# Minibinder substitutions on a tailed-phage head protein

The target is a portal-associated head protein from a tailed virus, which may be shown here as a single domain.

Target sequence: MQGDKIAGFTTAMMQDALCDELRNLFAGRVFNGQGGLKALKVFRQNLPIDTGLDEDADTDAAASPYIVVLLEGGKIYNPQDAKVVSATLTVCCYDEGNERDGFRDVQNILEAIEQHFCVKPFFGGAFTVLKGHEHYFEDALQMDDTWPYYFGAVSFDVTVPVPTSESTFDELI

Starting binder sequence: SRLIKYVAFVRRGGRLYAYDLDAENPREALEKVLREFDDSVTLINAETGKIVLSASAEEARRYVELLR

Here is the predicted structure of the unmutated complex.
Amino acid sequence: MQGDKIAGFTTAMMQDALCDELRNLFAGRVFNGQGGLKALKVFRQNLPIDTGLDEDADTDAAASPYIVVLLEGGKIYNPQDAKVVSATLTVCCYDEGNERDGFRDVQNILEAIEQHFCVKPFFGGAFTVLKGHEHYFEDALQMDDTWPYYFGAVSFDVTVPVPTSESTFDELI
Amino acid sequence: SRLIKYVAFVRRGGRLYAYDLDAENPREALEKVLREFDDSVTLINAETGKIVLSASAEEARRYVELLR
Repeated sequence: MQGDKIAGFTTAMMQDALCDELRNLFAGRVFNGQGGLKALKVFRQNLPIDTGLDEDADTDAAASPYIVVLLEGGKIYNPQDAKVVSATLTVCCYDEGNERDGFRDVQNILEAIEQHFCVKPFFGGAFTVLKGHEHYFEDALQMDDTWPYYFGAVSFDVTVPVPTSESTFDELI
Repeated sequence: SRLIKYVAFVRRGGRLYAYDLDAENPREALEKVLREFDDSVTLINAETGKIVLSASAEEARRYVELLR
């Protein structure tokens, strides 16, 4: 039974590609963390759940510094248009420094993300960071003092290409 | 019990907001956020850096209802 199949890109593939793009962008860079400099961790949708197996482990090693890539549901406005998915990237940094400079790491991470996609909006071979109605990026920095943790976020829209019927594949259902 | 510091990032009308708050527990924190915003939210315990919830608007509303 060899029926026609529809091949295409998914929101899950886009989320994975976005995470990989961020991991590549920050590859080899380190930031402040508990116990010294740490690599930036990128998680999709949520942080890992802290299980009973990790009760004695240092949970800060799993939490910061991080980016979490949250995707909302997408919209297809017309059948011929790409799907538009909204993303919010949440950044957390840790800095015990008395000068309270931890916002620098957050600001630098957010700005590096924005600058990268301004220059290279196409990623993962298929996906594009899309200019929104009023703004290309929206970012927000925490106003309160929550030393030694520092937080910020940036949001933007991403396109996922329309499906094609030019080839037949077995797709995940 | 004592108040815990939280931060929430909320996307509303194409804008992104940072909302700092104090609450006794994660449920109270989320309820406070959703009084102001009926939008997708990432709620974080600012004293630990751990994400309490990262959810779309519909998931956030459902989660609050399940906790009642």

Every structure and every binding effect below comes from computation, not from an experiment, and any of them could be mistaken.

## Strand 2, strand 4 and the 142–146 loop

Trial 1 makes D20Y->Y20 in effect, written D20->Y, together with S54->I. Computed binding stays level, so the incumbent remains the starting design. Binder D20, on strand 2, hydrogen-bonds to target Q142 and to the backbone of target M143 and D144, though its negative charge also sits near D144. Y20 keeps the Q142 bond and packs against D144 and T146. On strand 4, S54 gives up a hydrogen bond to the backbone of target Q45, and I54 packs on target N46 and L70 instead. The new packing may roughly pay for the lost polar contacts.

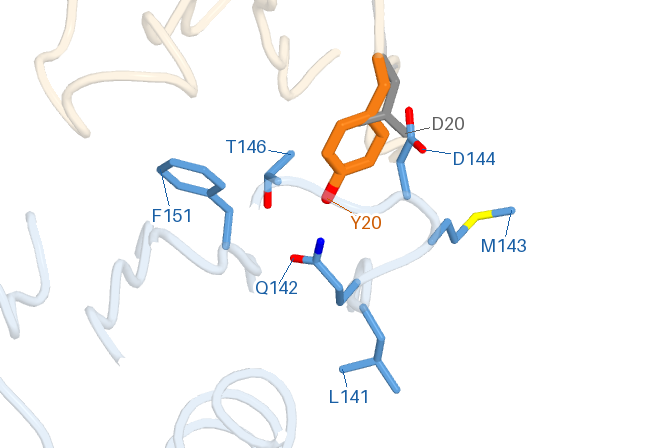
Close-up of D20->Y, with the old side chain in gray, the new one in orange and target residues, including Q142, D144 and T146, in blue. Only one of the repeated predictions is pictured each time, with dashes for its possible hydrogen bonds; the discussion ignores those that don't recur across predictions.

Trial 2 pairs K5->T with D20->H. The double change is predicted to impair binding, and the incumbent stands. Binder K5, on strand 1, forms a salt bridge with target D144 and packs on T146; T5 has no steady contact. H20 still packs on D144 but makes none of D20's hydrogen bonds. Losing the salt bridge and those bonds together is a plausible cause, although the binder also shifts its pose.

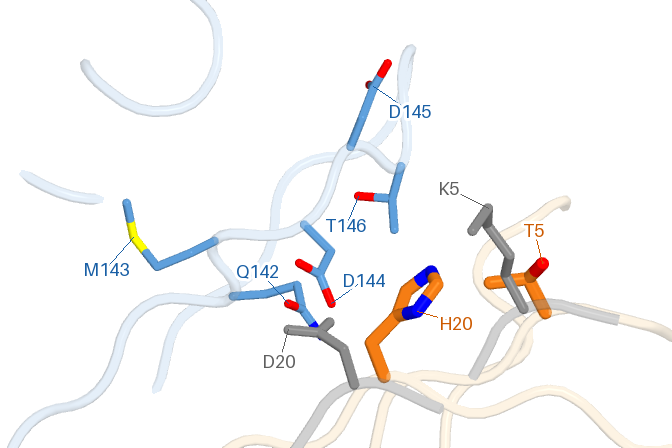
Close-up of K5->T and D20->H beside target Q142, M143, D144, D145 and T146.

Trial 3 combines Y17->I and I51->A. Computed binding goes down, and neither substitution is kept. Residue 17, on binder strand 2, only grazes target A140 before and after. On strand 4, I51 packs against target L47, Y66 and V68, whereas A51 has just a light touch on Y66. Alanine's smaller side chain probably leaves this apolar patch poorly covered, though the trial doesn't separate the two changes.

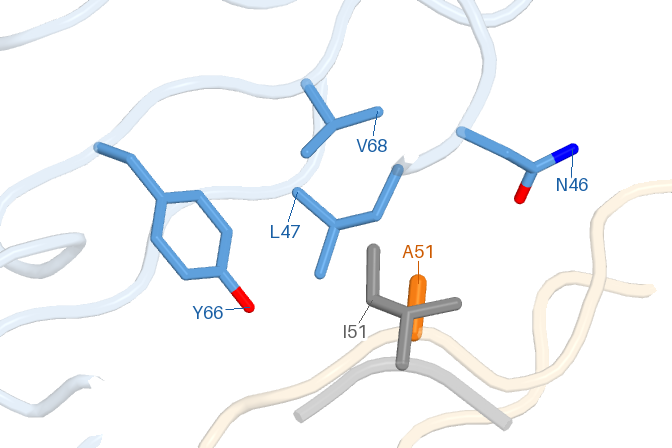
Close-up of I51->A, with target N46, L47, Y66 and V68.

Trial 4 brings in A46->W and K50->H. Computed binding falls a long way, and the model can't place the binder with confidence. In the incumbent, A46 sits in a binder loop against target T146 and F151, while K50, on strand 4, lightly touches L47, D50 and T59. Tryptophan's bulk may not fit where alanine did, but without a reliable pose the blame can't be assigned to either residue.

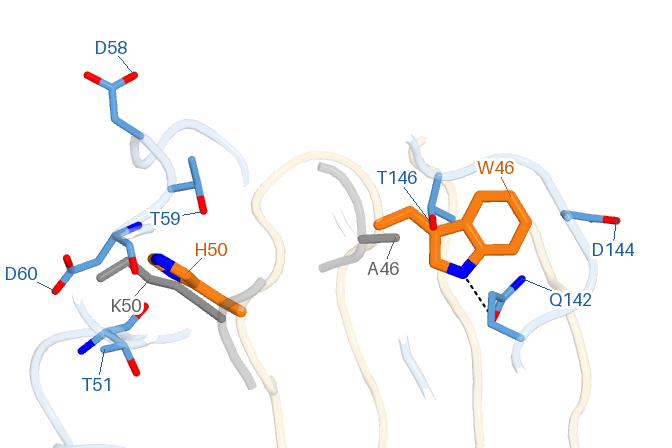
Close-up of A46->W and K50->H, with target residues including T59, Q142, D144 and T146.

Trial 5 tests K5->A with S54->F. Computed binding is essentially unchanged, so the incumbent stays. A5 loses the salt bridge to target D144 and only brushes T146. F54 drops S54's bond to the Q45 backbone but packs on target L70 and E72. Elsewhere, binder R11 loses its contacts with S86 and D157, apart from some packing, and S40 no longer packs on E72. The large aromatic side chain may be making up for lost polar contacts.

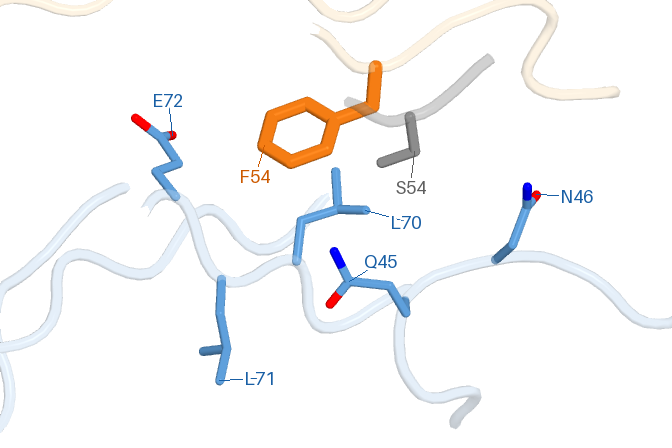
Close-up of S54->F, with target Q45, N46, L70, L71 and E72.

## Strand 1 and the target's acidic residues

Trial 6 joins R11->K with Y63->R. This pair is predicted to improve binding, and both substitutions carry forward in a new incumbent. On binder strand 1, R11 hydrogen-bonds to target S86, packs on S86 and S155, and forms a salt bridge with D157. K11 turns to a different acid, forming a salt bridge with E72 and packing on it. Residue 63, on helix 2, has no steady target contact either way. Binder R15 also gains a salt bridge with target E134, while K5 stops packing on T146. One charge pair replaces another at residue 11, so the contacts alone don't explain the gain.

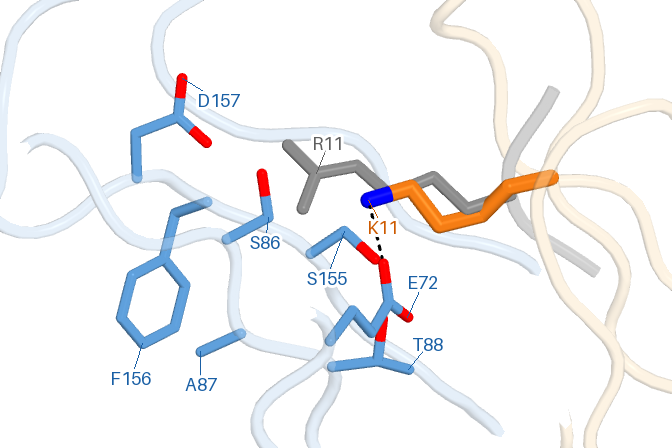
Close-up of R11->K, with target residues including E72, S86, S155 and D157.

Trial 7 applies D20->T and S54->A to that incumbent. Computed binding goes down, and the pair is dropped. T20 keeps a hydrogen bond to target Q142, adds one to D144 and still packs there, but loses D20's bonds to the backbone of M143 and D144. A54 packs on target L70 just as S54 does. K5, K11 and T42 all pick up contacts elsewhere. Little in this picture accounts for the drop.

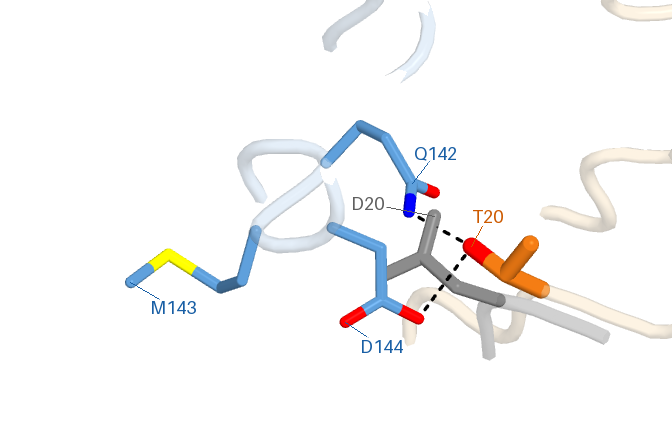
Close-up of D20->T, with target Q142, M143 and D144.

Trial 8 sets K5->L beside L16->V. Computed binding drops sharply, and the incumbent stays. L5 gives up the salt bridge with target D144 for a faint touch on T146. On strand 2, L16 packs across target E138, D139, A140, A153 and V154; V16 reaches only A140 and S155. Binder R15 also loses its salt bridge with E134. Valine is smaller than leucine and probably covers less of this surface, but the loss at K5 may contribute too.

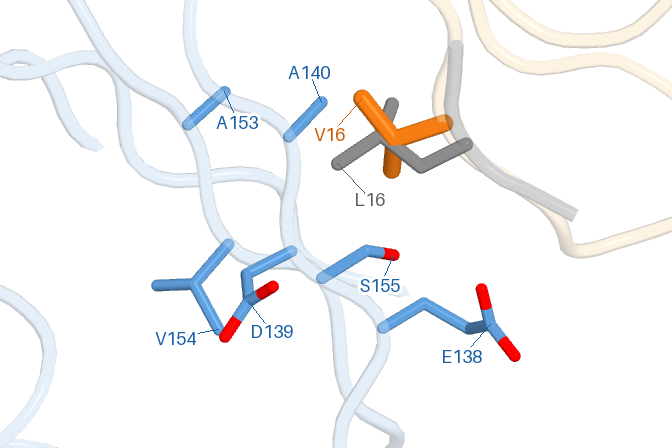
Close-up of L16->V, with target E138, D139, A140, A153, V154 and S155.

Trial 9 couples E47->K with I51->A. Binding is predicted to be much weaker, and nothing is carried forward. Binder residue 47, in a loop, lightly touches target Y149 in both versions. A51 keeps its packing on L47 but loses Y66 and V68. R15's salt bridge with E134 and A46's packing on F151 also disappear, while T42 gains contact with T90. This is the second drop seen with I51->A, each time with a different partner, which fits the idea that alanine is too small here.

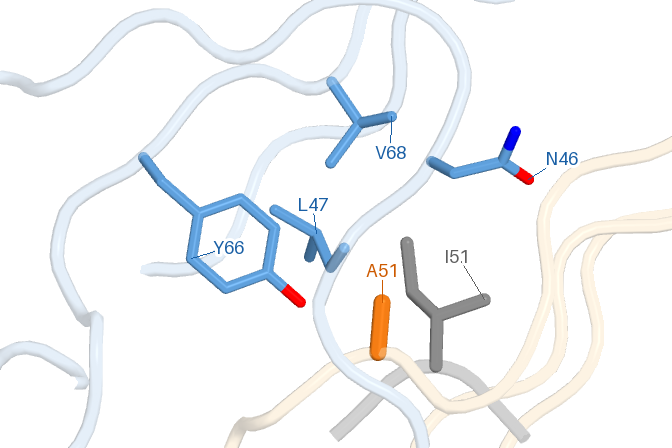
Close-up of I51->A in the newer incumbent, with target N46, L47, Y66 and V68.

## The 46–48 loop and the strand 1 aromatic

Trial 10 changes R2->Q and T48->Y. The pair is predicted to impair binding, so the incumbent holds. Residue 2 has no steady target contact before or after. T48 sits in a binder loop, where its backbone hydrogen-bonds to target Y149, and Y48 keeps that bond. No listed contact is lost. Tyrosine's extra bulk may be awkward in this loop, but the contacts don't show it.

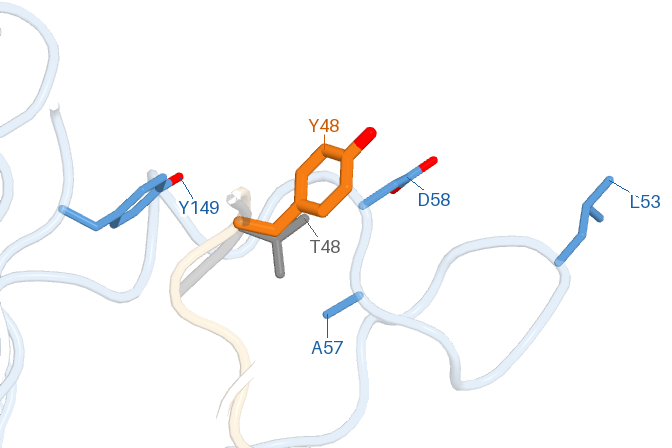
Close-up of T48->Y, with target L53, A57, D58 and Y149.

Trial 11 puts K5->I together with A46->R. Computed binding goes down, and the incumbent is retained. I5 has no steady contact where K5 paired with target D144. R46 still packs on target T146 and F151, as A46 does. The pose shifts: D20 loses its packing on D144 and its bond to that residue's backbone, and I51 loses L47, while S40, T42 and K50 gain contacts. Replacing a positive charge with an apolar side chain near target aspartates is a plausible part of the cost.

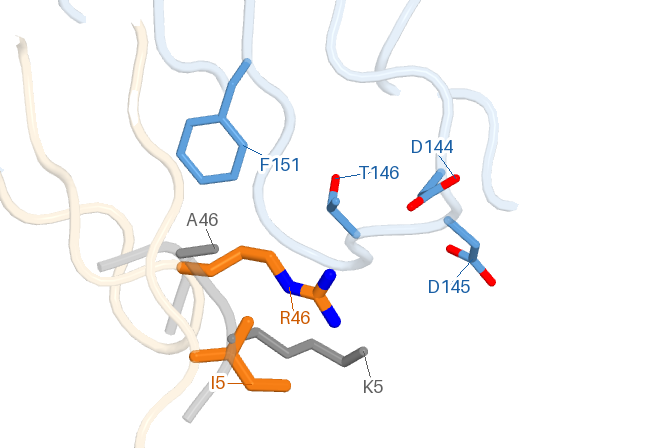
Close-up of K5->I and A46->R, with target D144, D145, T146 and F151.

Trial 12 introduces F9->S and T48->W. Computed binding collapses, and the binder has no trustworthy placement. In the incumbent, F9 on strand 1 packs on target T90, A140, F151, G152 and A153, while T48 makes its backbone bond to Y149. Serine is small and polar, so it probably can't replace the broad contact made by phenylalanine. T48->W may also do harm, and the trial can't separate the two.

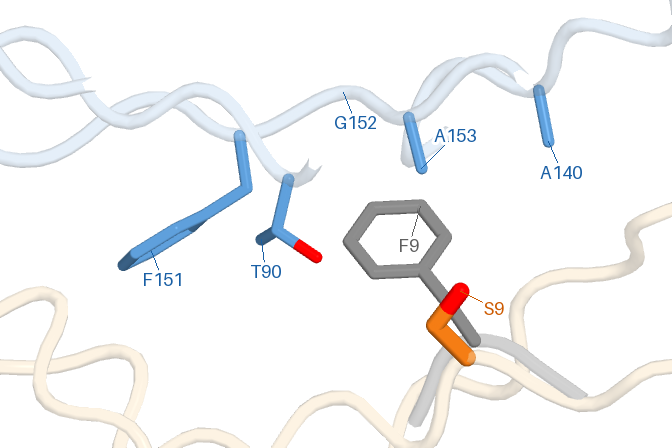
Close-up of F9->S, with the variant laid onto the earlier design's pose beside target T90, A140, F151, G152 and A153.

## Strands 3 and 4, and back to D20

Trial 13 unites F37->G and I51->P. Computed binding goes up, and both substitutions enter the new incumbent. F37 is in a loop with no steady target contact, and neither has G37. P51 keeps I51's packing on target Y66 and V68, exchanging L47 for I49. S40 now packs on L70 and T42 on T90, while R15 loses E134 and S54 loses L70. Proline is apolar and bulkier than alanine, which may be why it still covers this patch, but F37->G could also matter.

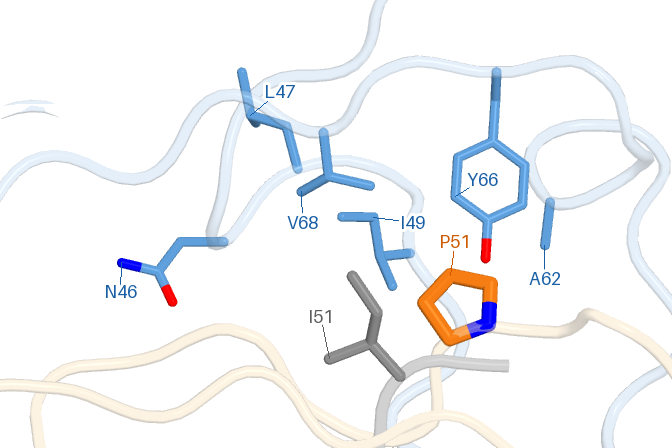
Close-up of I51->P, with target residues including L47, I49, Y66 and V68.

Trial 14 tries V41->A with V52->D. Binding is predicted to weaken, and the incumbent is unchanged. On strand 3, V41 lightly touches target L70, and A41 loses that touch. On strand 4, V52 brushes target D50 and L53, and D52 has no steady contact. S40 also loses L70, although P51 gains L47 and S54 gains L70. Putting a negative charge near target D50 is a likely problem.

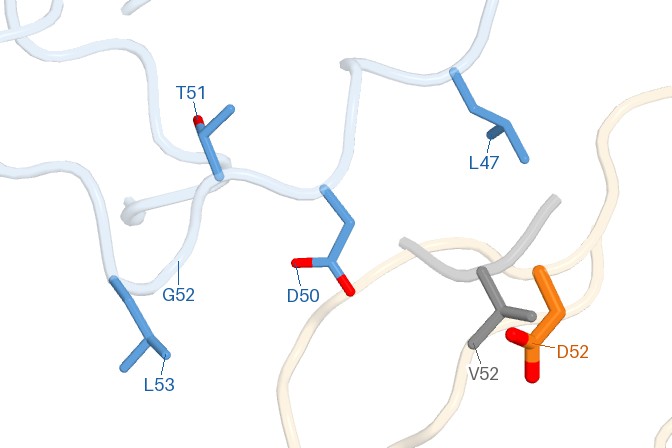
Close-up of V52->D, with target L47, D50, T51, G52 and L53.

Trial 15 returns to D20->T and S54->A, now on the latest incumbent. This time computed binding goes up, and both are carried forward. D20 bonds to the backbone of target M143 and D144, but its charge lies close to D144's. T20 hydrogen-bonds to Q142 and D144 and still packs on D144. A54 packs on target Q45 and L70, which S54 only grazed. K11 loses its packing on E72. Removing the like charge may help, yet the same pair lowered computed binding in trial 7, so the benefit seems to depend on the rest of the design.

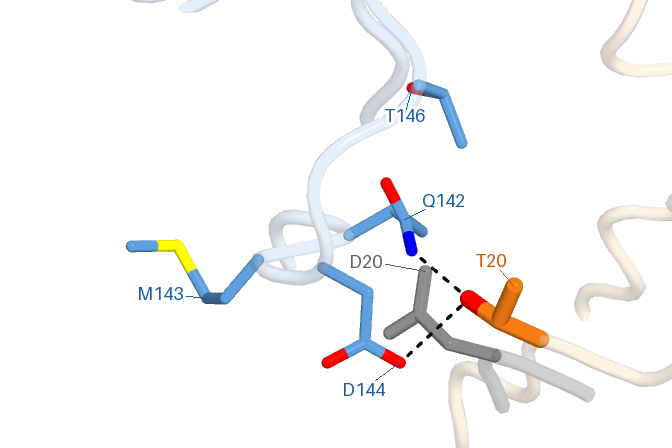
Close-up of D20->T in the later incumbent, with target Q142, M143, D144 and T146.

Trial 16 swaps in T42->I and K50->I. Computed binding goes down, and the incumbent survives. I42, on strand 3, packs on target L70, T88 and T90, more than T42, which reaches only T90. I50 has no steady contact, whereas K50 hydrogen-bonds to T59. K11 also loses its contacts with S155, and T20 its bond to D144. The lost polar contacts may outweigh the added apolar packing.

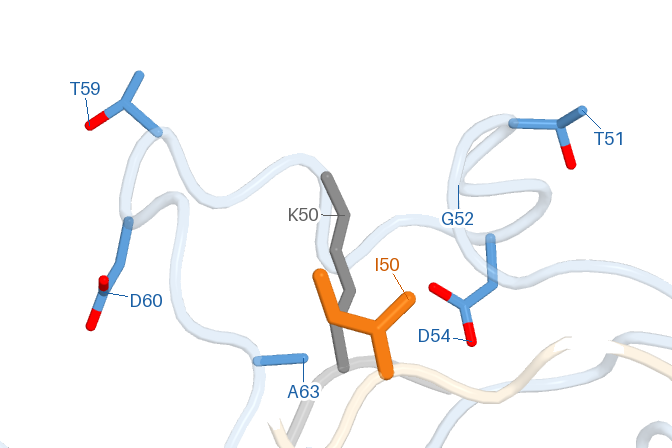
Close-up of K50->I, with target residues including T51, D54, T59 and D60.

## The best design and what this target wants

The best design overall is the incumbent from trial 15, with R11->K, D20->T, F37->G, I51->P, S54->A and Y63->R. Its computed binding is far above that of the start.

Final binder sequence: SRLIKYVAFVKRGGRLYAYTLDAENPREALEKVLREGDDSVTLINAETGKPVLAASAEEARRRVELLR

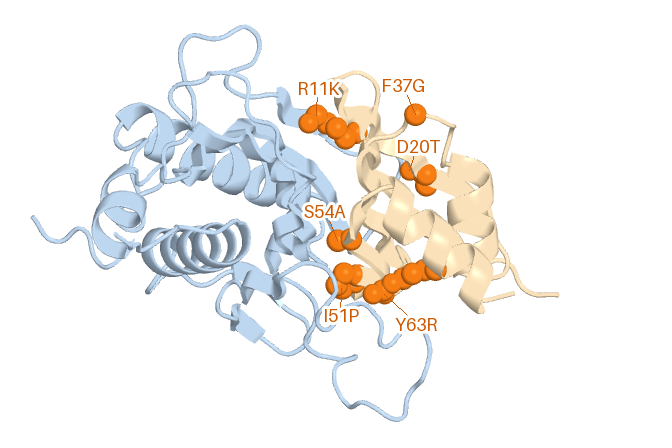
The whole final complex, with the target in pale blue, the binder in pale orange and the side chains that differ from the start as orange spheres.

The predictions favor an apolar core flanked by polar and positively charged contacts. F9 and L16 carry much of that core. Position 9 seems to need a large aromatic side chain, and position 16 the reach of leucine, though each was tested only once and alongside another change. Position 51 favors an apolar side chain larger than alanine: proline came with a gain, and alanine with a drop both times.

Around the edge, the target's acids suit positive charge. K11 pairs with E72 and R15 with E138 in the final model. Keeping K5 near D144 looks prudent, since threonine, leucine and isoleucine there all came with losses, but alanine, paired with S54->F, cost nothing. At position 20, an uncharged side chain that can hydrogen-bond works in the final design, though threonine's effect changed with context and histidine came with a loss. Position 54 is more forgiving, accepting alanine in the final design and larger apolar groups without a clear change.

The predictions advise against bulk at positions 46 and 48, a new acid at 52 near target D50, and the loss of K50's polar contact with T59. Each of these warnings comes from paired substitutions, so they are best treated as leads to test one at a time.